# Mutating a minibinder against an Actinomycetes ATPase

The target, an ATPase from Actinomycetes: MSTPASIPVISGTVTVDVPLEHAFKFFTESFGSWWPTVFHIGQVDMADGVIEPREGGRWFEKGVDGSECDWGRVIAWDPPNKIVLTWQINGMFAFDADPDHASEIEIRFAPEGPDQTKVDVEHRNIERLVQGQGVYDGINQGGGWQANLDAYAAALANK

The starting design, a 63-residue minibinder: MRKPNELEIKIQAALVRSYAEEQGIDLDNVSDEAIAEALRKVKAEGEYEDAEDFYRRVRRYLQ

Computed backbone of the complex, before any changes:
């Protein structure tokens, strides 16, 4: 009897030297300023990235030619503590609108003092994606979510 | 069309190697650079029917 292959959760954590509300706002409102461009999906170079600040909002990149490429949706919006996004880009670099093929990324913010915030990321359900193993392997080759959080923290420190 | 950096090459190659492993295709003697270039060409062509079509086109660039 075979069991379905499971794909592990990808996690990351960082502590940043700003208050909770600042950490949340920078992550979301300034997303395009800190996201590593090597992870962009669109056909042209990435000019910006957007997380719309509401449940049901879009998570997408803007190309230098004005094109837009959806990455997923906001499925939970709980400022300043939590956001949950879907990741719907499959192993062929295509947006899959089927919600049964969506992986999830939960980002949690917790104060560790008045001027310090812990940020935790959990990317789960990657096996739902068509070619999800390829997506997992690619993310890990890029340093996982830890690499993204390190970029976030570095950009935040320069503000 | 810009050249990918070393990290992008490794990421792109990892996707293709994952698919090749699932299909029993041996890419051990193909460089990451060749794989990433093939993937990038197919991605630039756009309009693929499904995963099988996408990766079949990648393999054709590697032959």
């Amino acid at each position: 009897m075979s069991t379905p292959a499971s794909i592990p959760v990808i996690s990351g954590t960082v502590t940043v030297d700003v208050p909770l509300e600042h950490a949340f706002k920078f992550f979301t409102e300034s997303f395009g300023s800190w996201w590593p461009t090597v992870f962009h999906i669109g056909q042209v170079d990435m000019a910006d990235g957007v997380i719309e600040p509401r449940e049901g909002g879009r998570w997408f990149e803007k190309g230098v030619d004005g094109s837009e490429c959806d990455w997923g949706r906001v499925i939970a919006w709980d400022p300043p503590n939590k956001i949950v996004l879907t990741w719907q880009i499959n192993g062929m670099f295509a947006f899959d609108a089927d919600p049964d093929h969506a992986s999830e990324i939960e980002i949690r913010f917790a104060p560790e003092g008045p001027d310090q915030t812990k940020v935790d990321v959990e990317h789960r359900n990657i096996e739902r994606l068509v070619q999800g193993q390829g997506v997992y392997d690619g993310i890990n080759q890029g340093g996982g979510w830890q690499a993204n959080l390190d970029a976030y923290a570095a950009a935040l420190a320069n503000k | 069309m810009r050249k990918p950096n070393e990290l992008e090459i490794k990421i792109q190659a990892a996707l293709v190697r994952s698919y090749a492993e699932e299909q029993g295709i041996d890419l051990d003697n193909v460089s990451d650079e060749a794989i990433a270039e093939a993937l990038r060409k197919v991605k630039a062509e756009g309009e693929y029917e499904d995963a099988e079509d996408f990766y079949r086109r990648v393999r054709r660039y590697l032959q």

The site comprised a target helix spanning Gln133 to Gly142 and loops around Val38 to Gln43, Gly91 to Ala94, and Gln131. The binder's first helix lay along the target helix, its second reached the target's Phe93, and its third met Met92. All structures and binding effects described here were predicted by computer, not measured in a laboratory.

Each trial was compared with the parent, the best design up to that point. Mutations always refer to the binder.

Trial 1. Asn5Ser, Lys43Pro and Glu45Pro were computed to be unfavorable, and the variant could not be placed reliably. In the parent's second helix, Lys43 touched the target's Phe93 and hydrogen-bonded to Ile41 and Gln43. Proline lacks a backbone NH, so two of them may have distorted that helix.

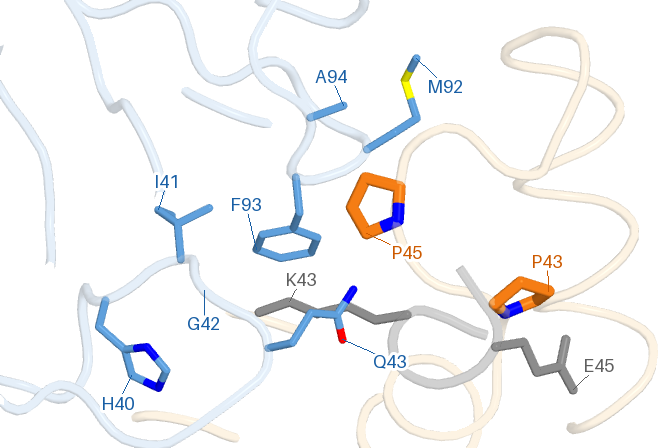
Lys43Pro and Glu45Pro, laid onto the parent's pose near target Ile41, Gln43 and Phe93, with old side chains gray, new ones orange and target residues blue. Dashes in these pictures mark polar contacts in a single prediction; only those that persist from model to model count as bonds in the text.

Trial 2. With Lys10Arg, Leu15Glu and Glu22His, the modelled interaction got weaker. Arg10 still met the target's Gln141, but Glu15 put a carboxylate where leucine had rested against the target's Phe93 and Gly134. The binder's Ser18 also lost its hydrogen bond to Gly134. Burying a charge on this largely nonpolar surface was probably costly.

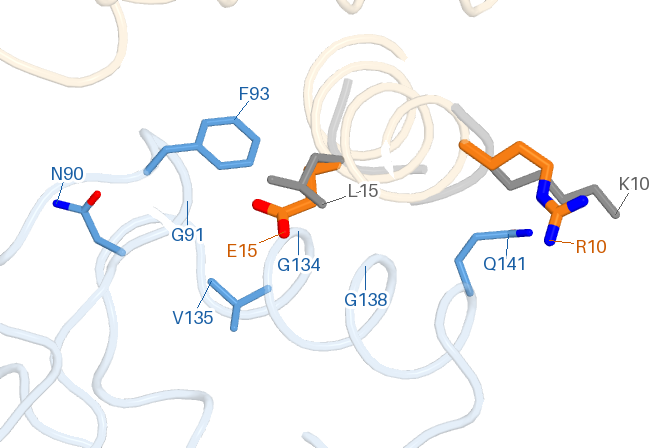
Leu15Glu and Lys10Arg, with target Phe93, Gly134 and Gln141.

Trial 3. Ala14His and Glu22Asn made the design much less likely to bind, by the model. No dependable pose emerged. In the parent's first helix, Glu22 only grazed the target, while Ala14 sat against the target's Gln141, perhaps with too little room for a ring.

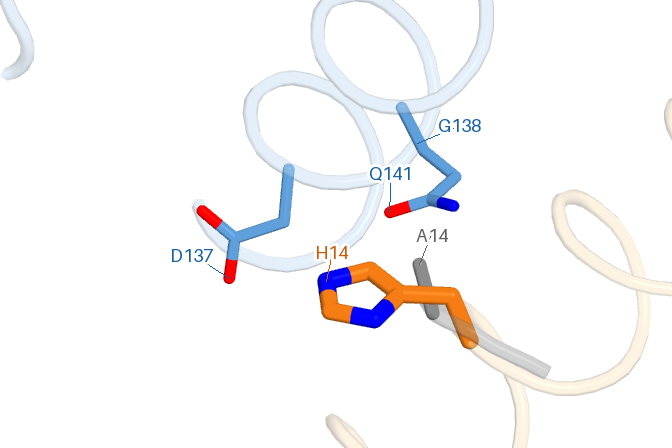
Ala14His, with target Asp137, Gly138 and Gln141.

Trial 4. Tyr48Phe and Tyr55Thr were computed to be strongly unfavorable, leaving the pose uncertain. The parent's Tyr48, in a loop, only brushed the target's Met92, whereas Tyr55, in the third helix, hydrogen-bonded to the backbone of target Gly91. Threonine was probably too short to reach that loop.

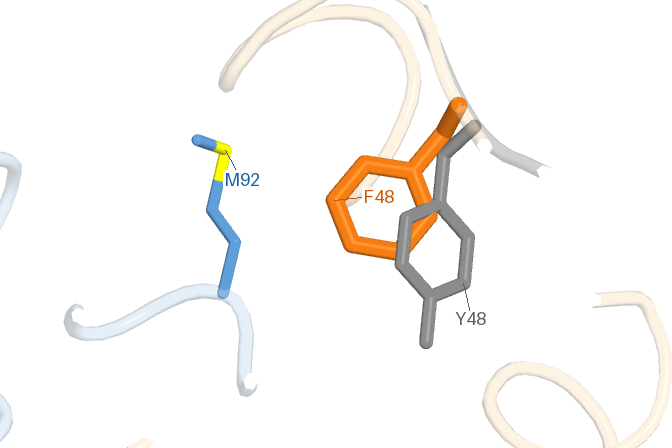
Tyr48Phe, with target Met92.

Trial 5. Arg2His and Lys10Asn weakened the modelled interaction. Near the binder's N-terminus, the salt bridge from Arg2 to target Asp45 gave way to a histidine hydrogen bond. Asn10 still touched the target's Gln141, but the binder's Lys43 lost its bonds to target Ile41 and Gln43, suggesting a looser hold on that loop.

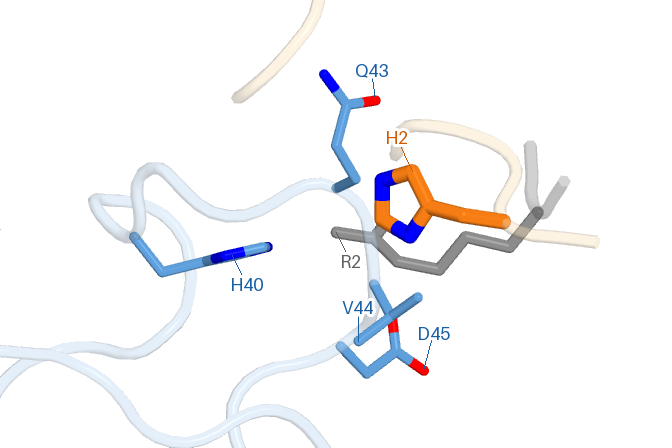
Arg2His, with the parent laid onto the new pose near target Gln43 and Asp45.

Trial 6. The variant carrying Lys10Thr and Tyr55Thr was less likely to bind, by the model, and its placement was unresolved. The replaced side chains had reached the target's Gln141 and Gly91, respectively. Short, beta-branched threonines may have cost both reach and helix stability.

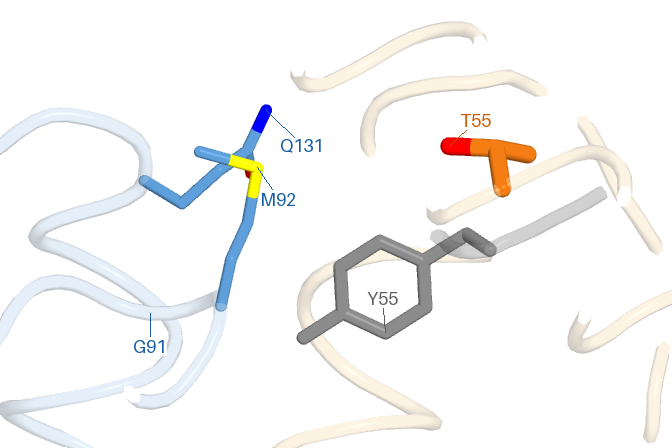
Tyr55Thr, with target Gly91, Met92 and Gln131.

Trial 7. Ile11Thr and Ser18Asn were computed to be unfavorable and gave no trustworthy pose. The parent's Ile11 nestled among target Phe39, Gly138, Gln141 and Gly142, while Ser18 hydrogen-bonded to target Gly134 and Asp137. The pair may have disturbed both nonpolar and polar contacts along the first helix.

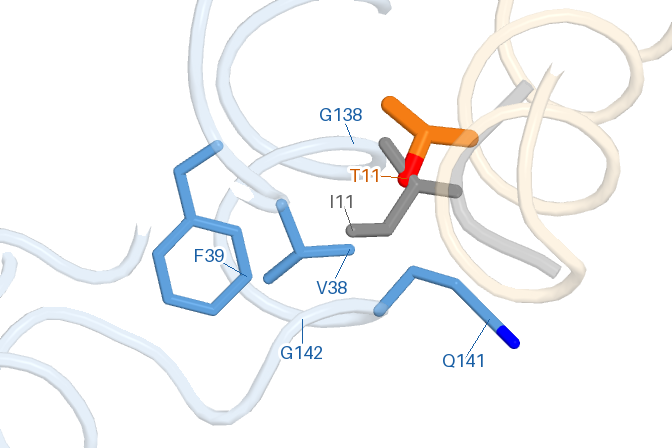
Ile11Thr, with target Phe39, Gly138, Gln141 and Gly142.

Trial 8. With Gln12Phe and Leu39Phe, the modelled interaction got stronger. Gln12 had made no consistent contact, but Phe12 reached the target's Phe93. From the second helix, the binder's new Phe39 kept leucine's contact with Phe93 and added Met92. The binder's Lys43 also gained a hydrogen bond to the Phe93 backbone. Fuller coverage of this hydrophobic loop apparently outweighed contacts lost along the first helix. Both mutations were carried forward.

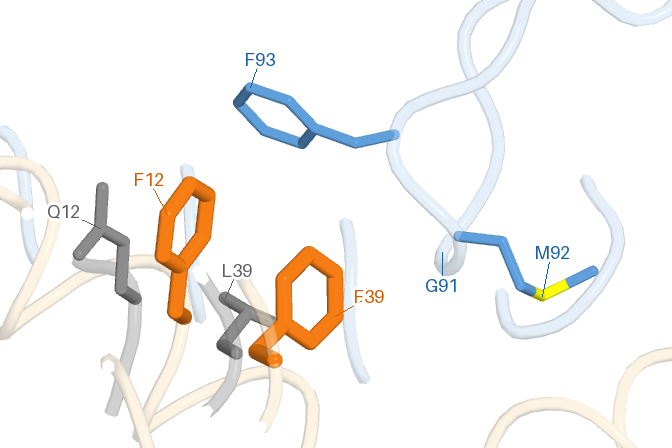
Leu39Phe and Gln12Phe, with target Gly91, Met92 and Phe93.

Trial 9. Gln23Lys and Tyr55Phe made the design more likely to bind, by the model. Position 23 had no lasting target contact before or after. Without the hydroxyl, Phe55 gave up the hydrogen bond to target Gly91, but its ring stayed against Met92 and also met Gln131. That bond may not have repaid the cost of taking a hydroxyl out of water, although neither mutation was tested alone. This variant became the parent.

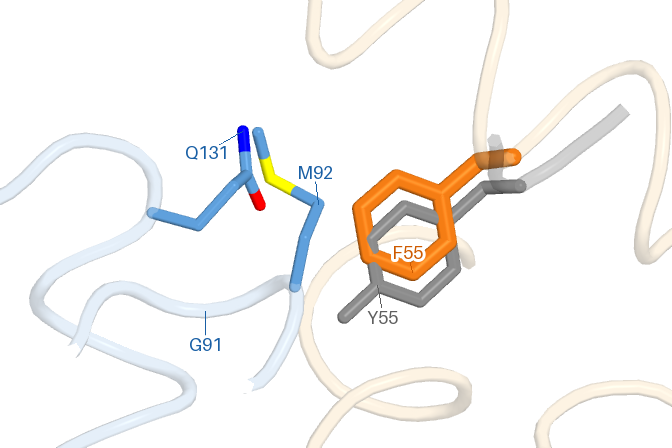
Tyr55Phe, with target Gly91, Met92 and Gln131.

Trial 10. Ile11Val, Leu15Ile and Phe54His greatly weakened the modelled interaction, and no clear pose was found. In the parent, Ile11 met target Gly138, Leu15 lay against target Gly91, Phe93 and Gly134, and Phe54 covered target Met92. Shrinking, reshaping and adding polarity to these side chains, respectively, probably spoiled a close fit.

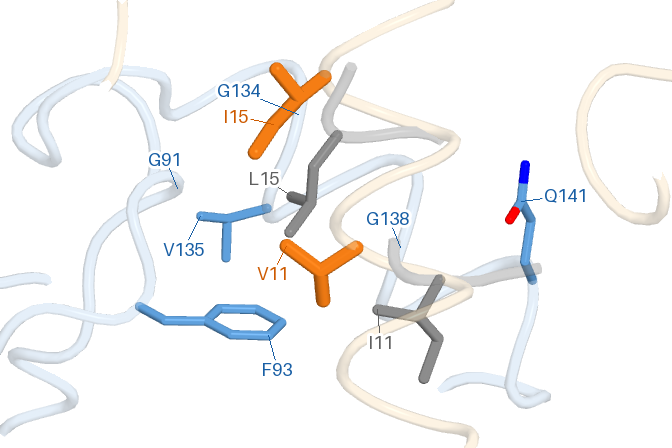
Leu15Ile and Ile11Val, with target Gly91, Phe93, Gly134 and Gly138.

Trial 11. Pro4Leu, Glu8Leu and Arg40Gln were computed to be favorable. Glu8 had only skimmed the target's His40, whereas Leu8 joined the nonpolar residues around target Phe93. The binder's Arg2 traded its salt bridge with target Asp45 for packing against His40 and a hydrogen bond to its backbone. Binder positions 4 and 40 made no stable contact, so Leu8 offered the most direct explanation, though it was not isolated. All three mutations were kept.

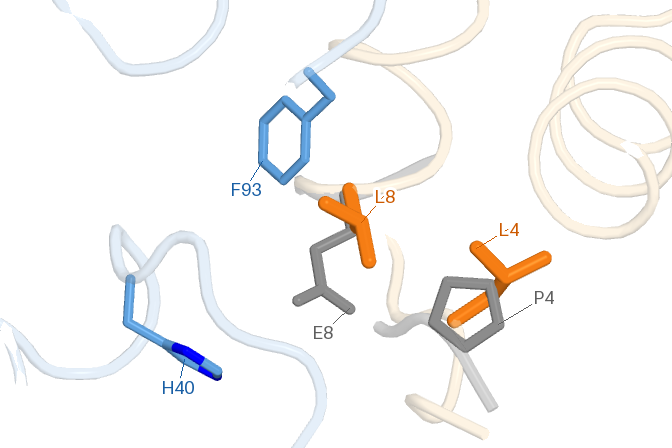
Glu8Leu and Pro4Leu, with target His40 and Phe93.

Trial 12. After Arg2Lys and Phe54Met, the design was far less likely to bind, by the model. Lysine kept the charge but not arginine's hydrogen bonds to target His40, and Met54 scarcely reached target Met92. The binder's Leu8 also came away from Phe93. The guanidinium group and flat ring apparently offered a geometry that these substitutes lacked.

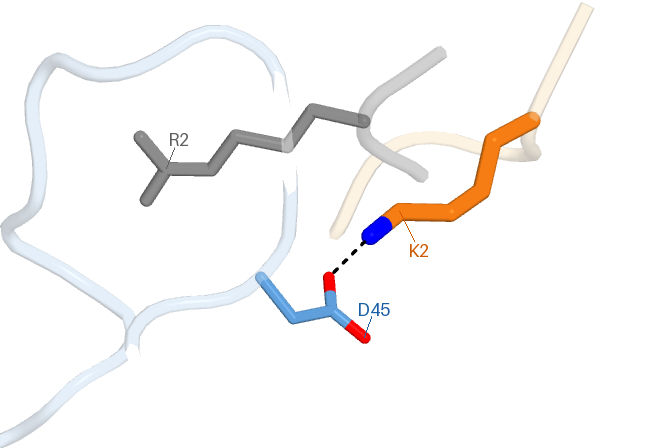
Arg2Lys, with the parent laid onto the new pose near target Asp45.

Trial 13. Leu7Ser, Phe12Tyr and Ala14Lys were computed to be highly unfavorable, with no reliable placement. The parent's Leu7 had contacted target Val38, Phe39 and Gln141, Phe12 had met target Phe93, and Ala14 had sat against target Asp137 and Gln141. Each mutation added polarity, probably making this face of the helix harder to bury.

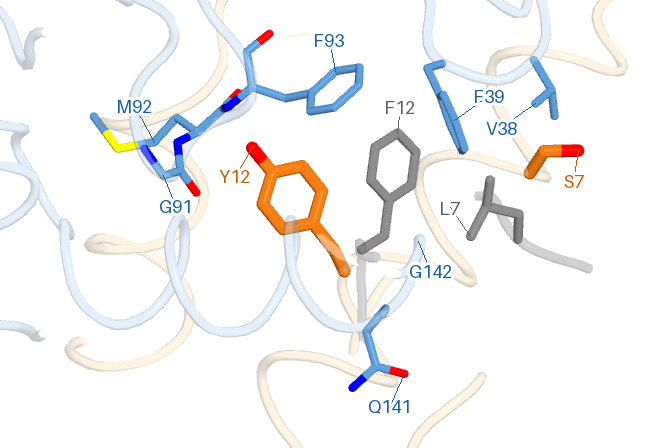
Leu7Ser and Phe12Tyr, laid onto the parent's pose near target Val38, Phe39, Phe93 and Gln141.

Trial 14. The modelled interaction got much weaker with Lys43Arg and Phe54Gln. Lys43 had hydrogen-bonded to the backbone of target Met92 and Phe93, whereas Arg43 bonded to target Ile41 and Gln43. Gln54 added a bond to the target's Met92 backbone, but the binder's Arg2 lost its hold on His40. The new polar contacts seemingly could not replace the old ones and the ring.

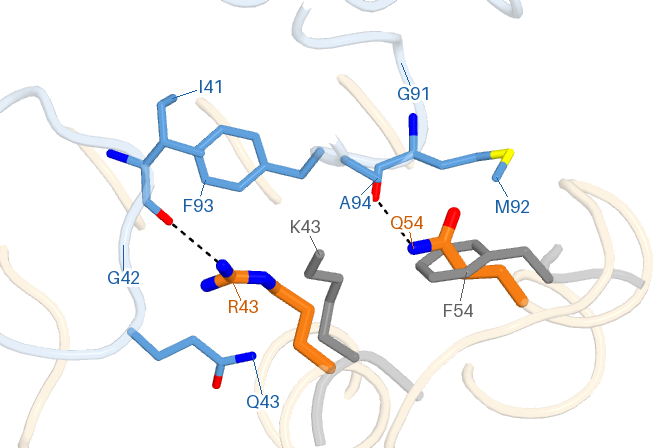
Lys43Arg and Phe54Gln, with target Ile41, Gln43, Met92 and Phe93.

Trial 15. Arg2Glu and Lys10His left the design less likely to bind, by the model. Glu2 made none of arginine's contacts with target His40, plausibly because it was shorter and oppositely charged. His10 still met the target's Gln141, but the binder's Leu8 and Leu15 both slipped off Phe93.

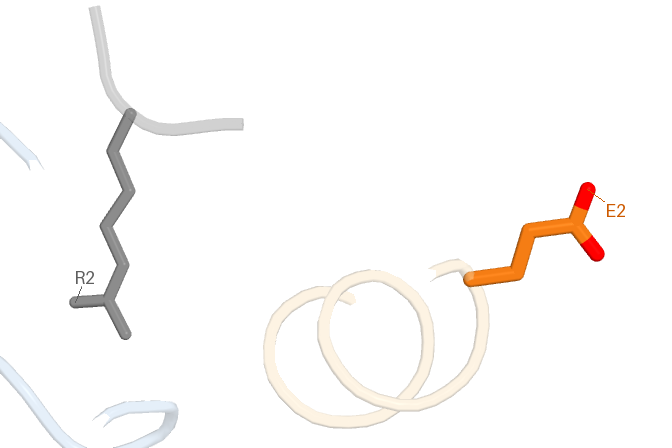
Arg2Glu, with the parent laid onto the new pose and no target residue near enough to draw.

Trial 16. Met1Phe and Phe55Ile sharply weakened the modelled interaction and left the pose undetermined. The parent's Met1 was peripheral, but Phe55 lay against target Met92 and Gln131. Isoleucine preserved the nonpolar character, so, taken with the threonine trials, the result suggested a need for the ring's reach and shape.

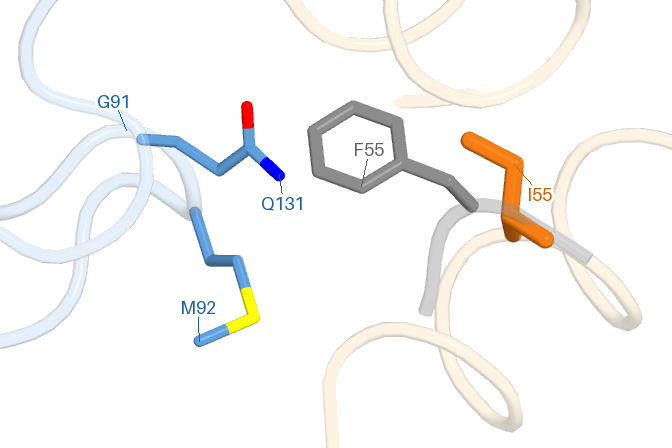
Phe55Ile, with target Gly91, Met92 and Gln131.

Trial 17. Phe12Trp and Phe54Tyr were computed to be unfavorable. Trp12 still touched target Phe93, and Tyr54 stayed against target Met92 while adding a hydrogen bond to its backbone. These local contacts did not explain the result, though the binder's Arg2 lost contact with His40, hinting that the larger side chains shifted the binder.

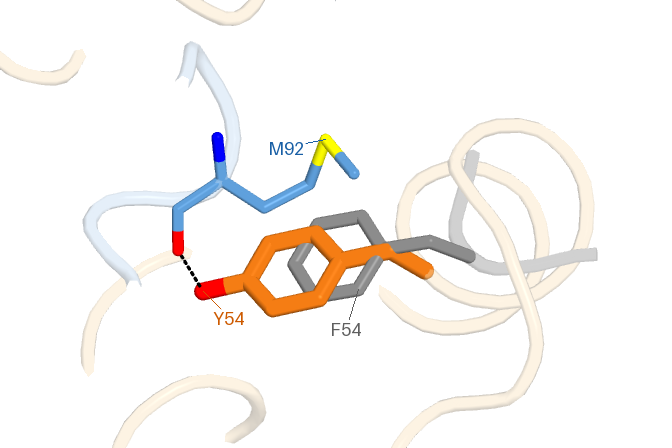
Phe54Tyr, with target Met92.

Trial 18. With Phe12Met and Ala14Gly, binding became much less likely, by the model. Met12 still reached target Phe93, but Gly14 lost alanine's contacts with target Asp137 and Gln141, and the binder's Ser18 lost its bond to Gly134. Glycine may have both left a gap and loosened the helix.

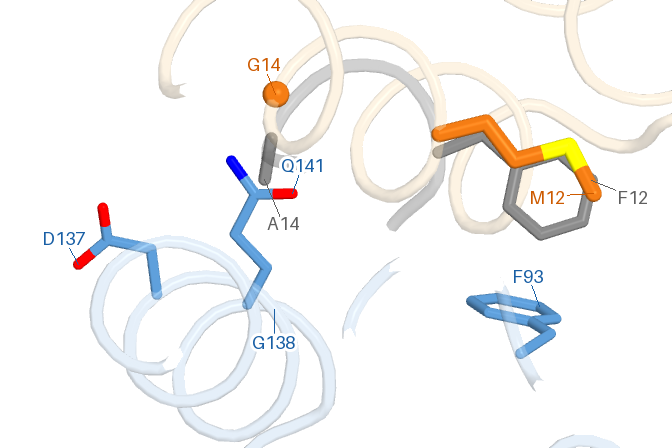
Ala14Gly and Phe12Met, with target Phe93, Asp137 and Gln141.

The best design came from trial 11 and carried Pro4Leu, Glu8Leu, Gln12Phe, Gln23Lys, Leu39Phe, Arg40Gln and Tyr55Phe. Its interface was predicted with confidence, and by the model it was far more likely to bind than the starting design.

Its sequence: MRKLNELLIKIFAALVRSYAEEKGIDLDNVSDEAIAEAFQKVKAEGEYEDAEDFFRRVRRYLQ

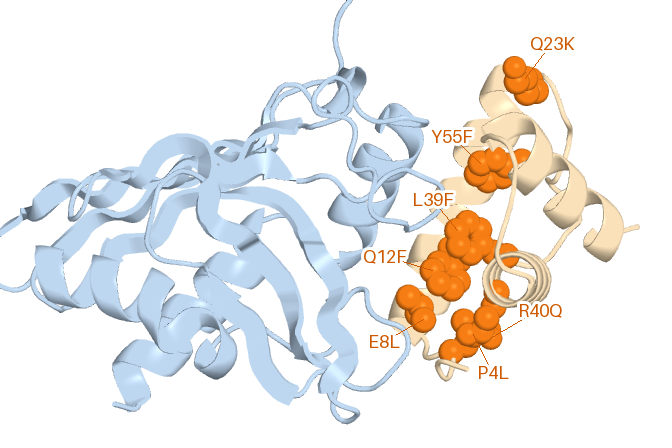
The whole final complex, with the target pale blue, the binder pale orange and side chains that differ from the start as orange spheres.

Against this target, the predictions favored a nonpolar enclosure around Met92 and Phe93. The binder's Leu8, Ile11, Phe12 and Leu15 gathered around Phe93, its Phe54 and Phe55 covered Met92, and its Phe39 touched both. Along the target helix, the favored design kept a nonpolar Leu7, a small Ala14 and a hydrogen-bonding Ser18. Long basic side chains supplied further hydrogen bonds, from Arg2 to target His40 and from Lys43 to the target backbone at Met92 and Phe93.

Because mutations always came in groups, preferences at single positions remain inferences. With that limit, the predictions favored avoiding polar residues at binder positions 7, 11 and 15, bulky residues or glycine at 14, prolines in the second helix, and even similar substitutes for Arg2, Phe12, Lys43 or Phe54. Beside the target's Met92, they favored plain phenylalanine rings over side chains offering an extra hydrogen bond.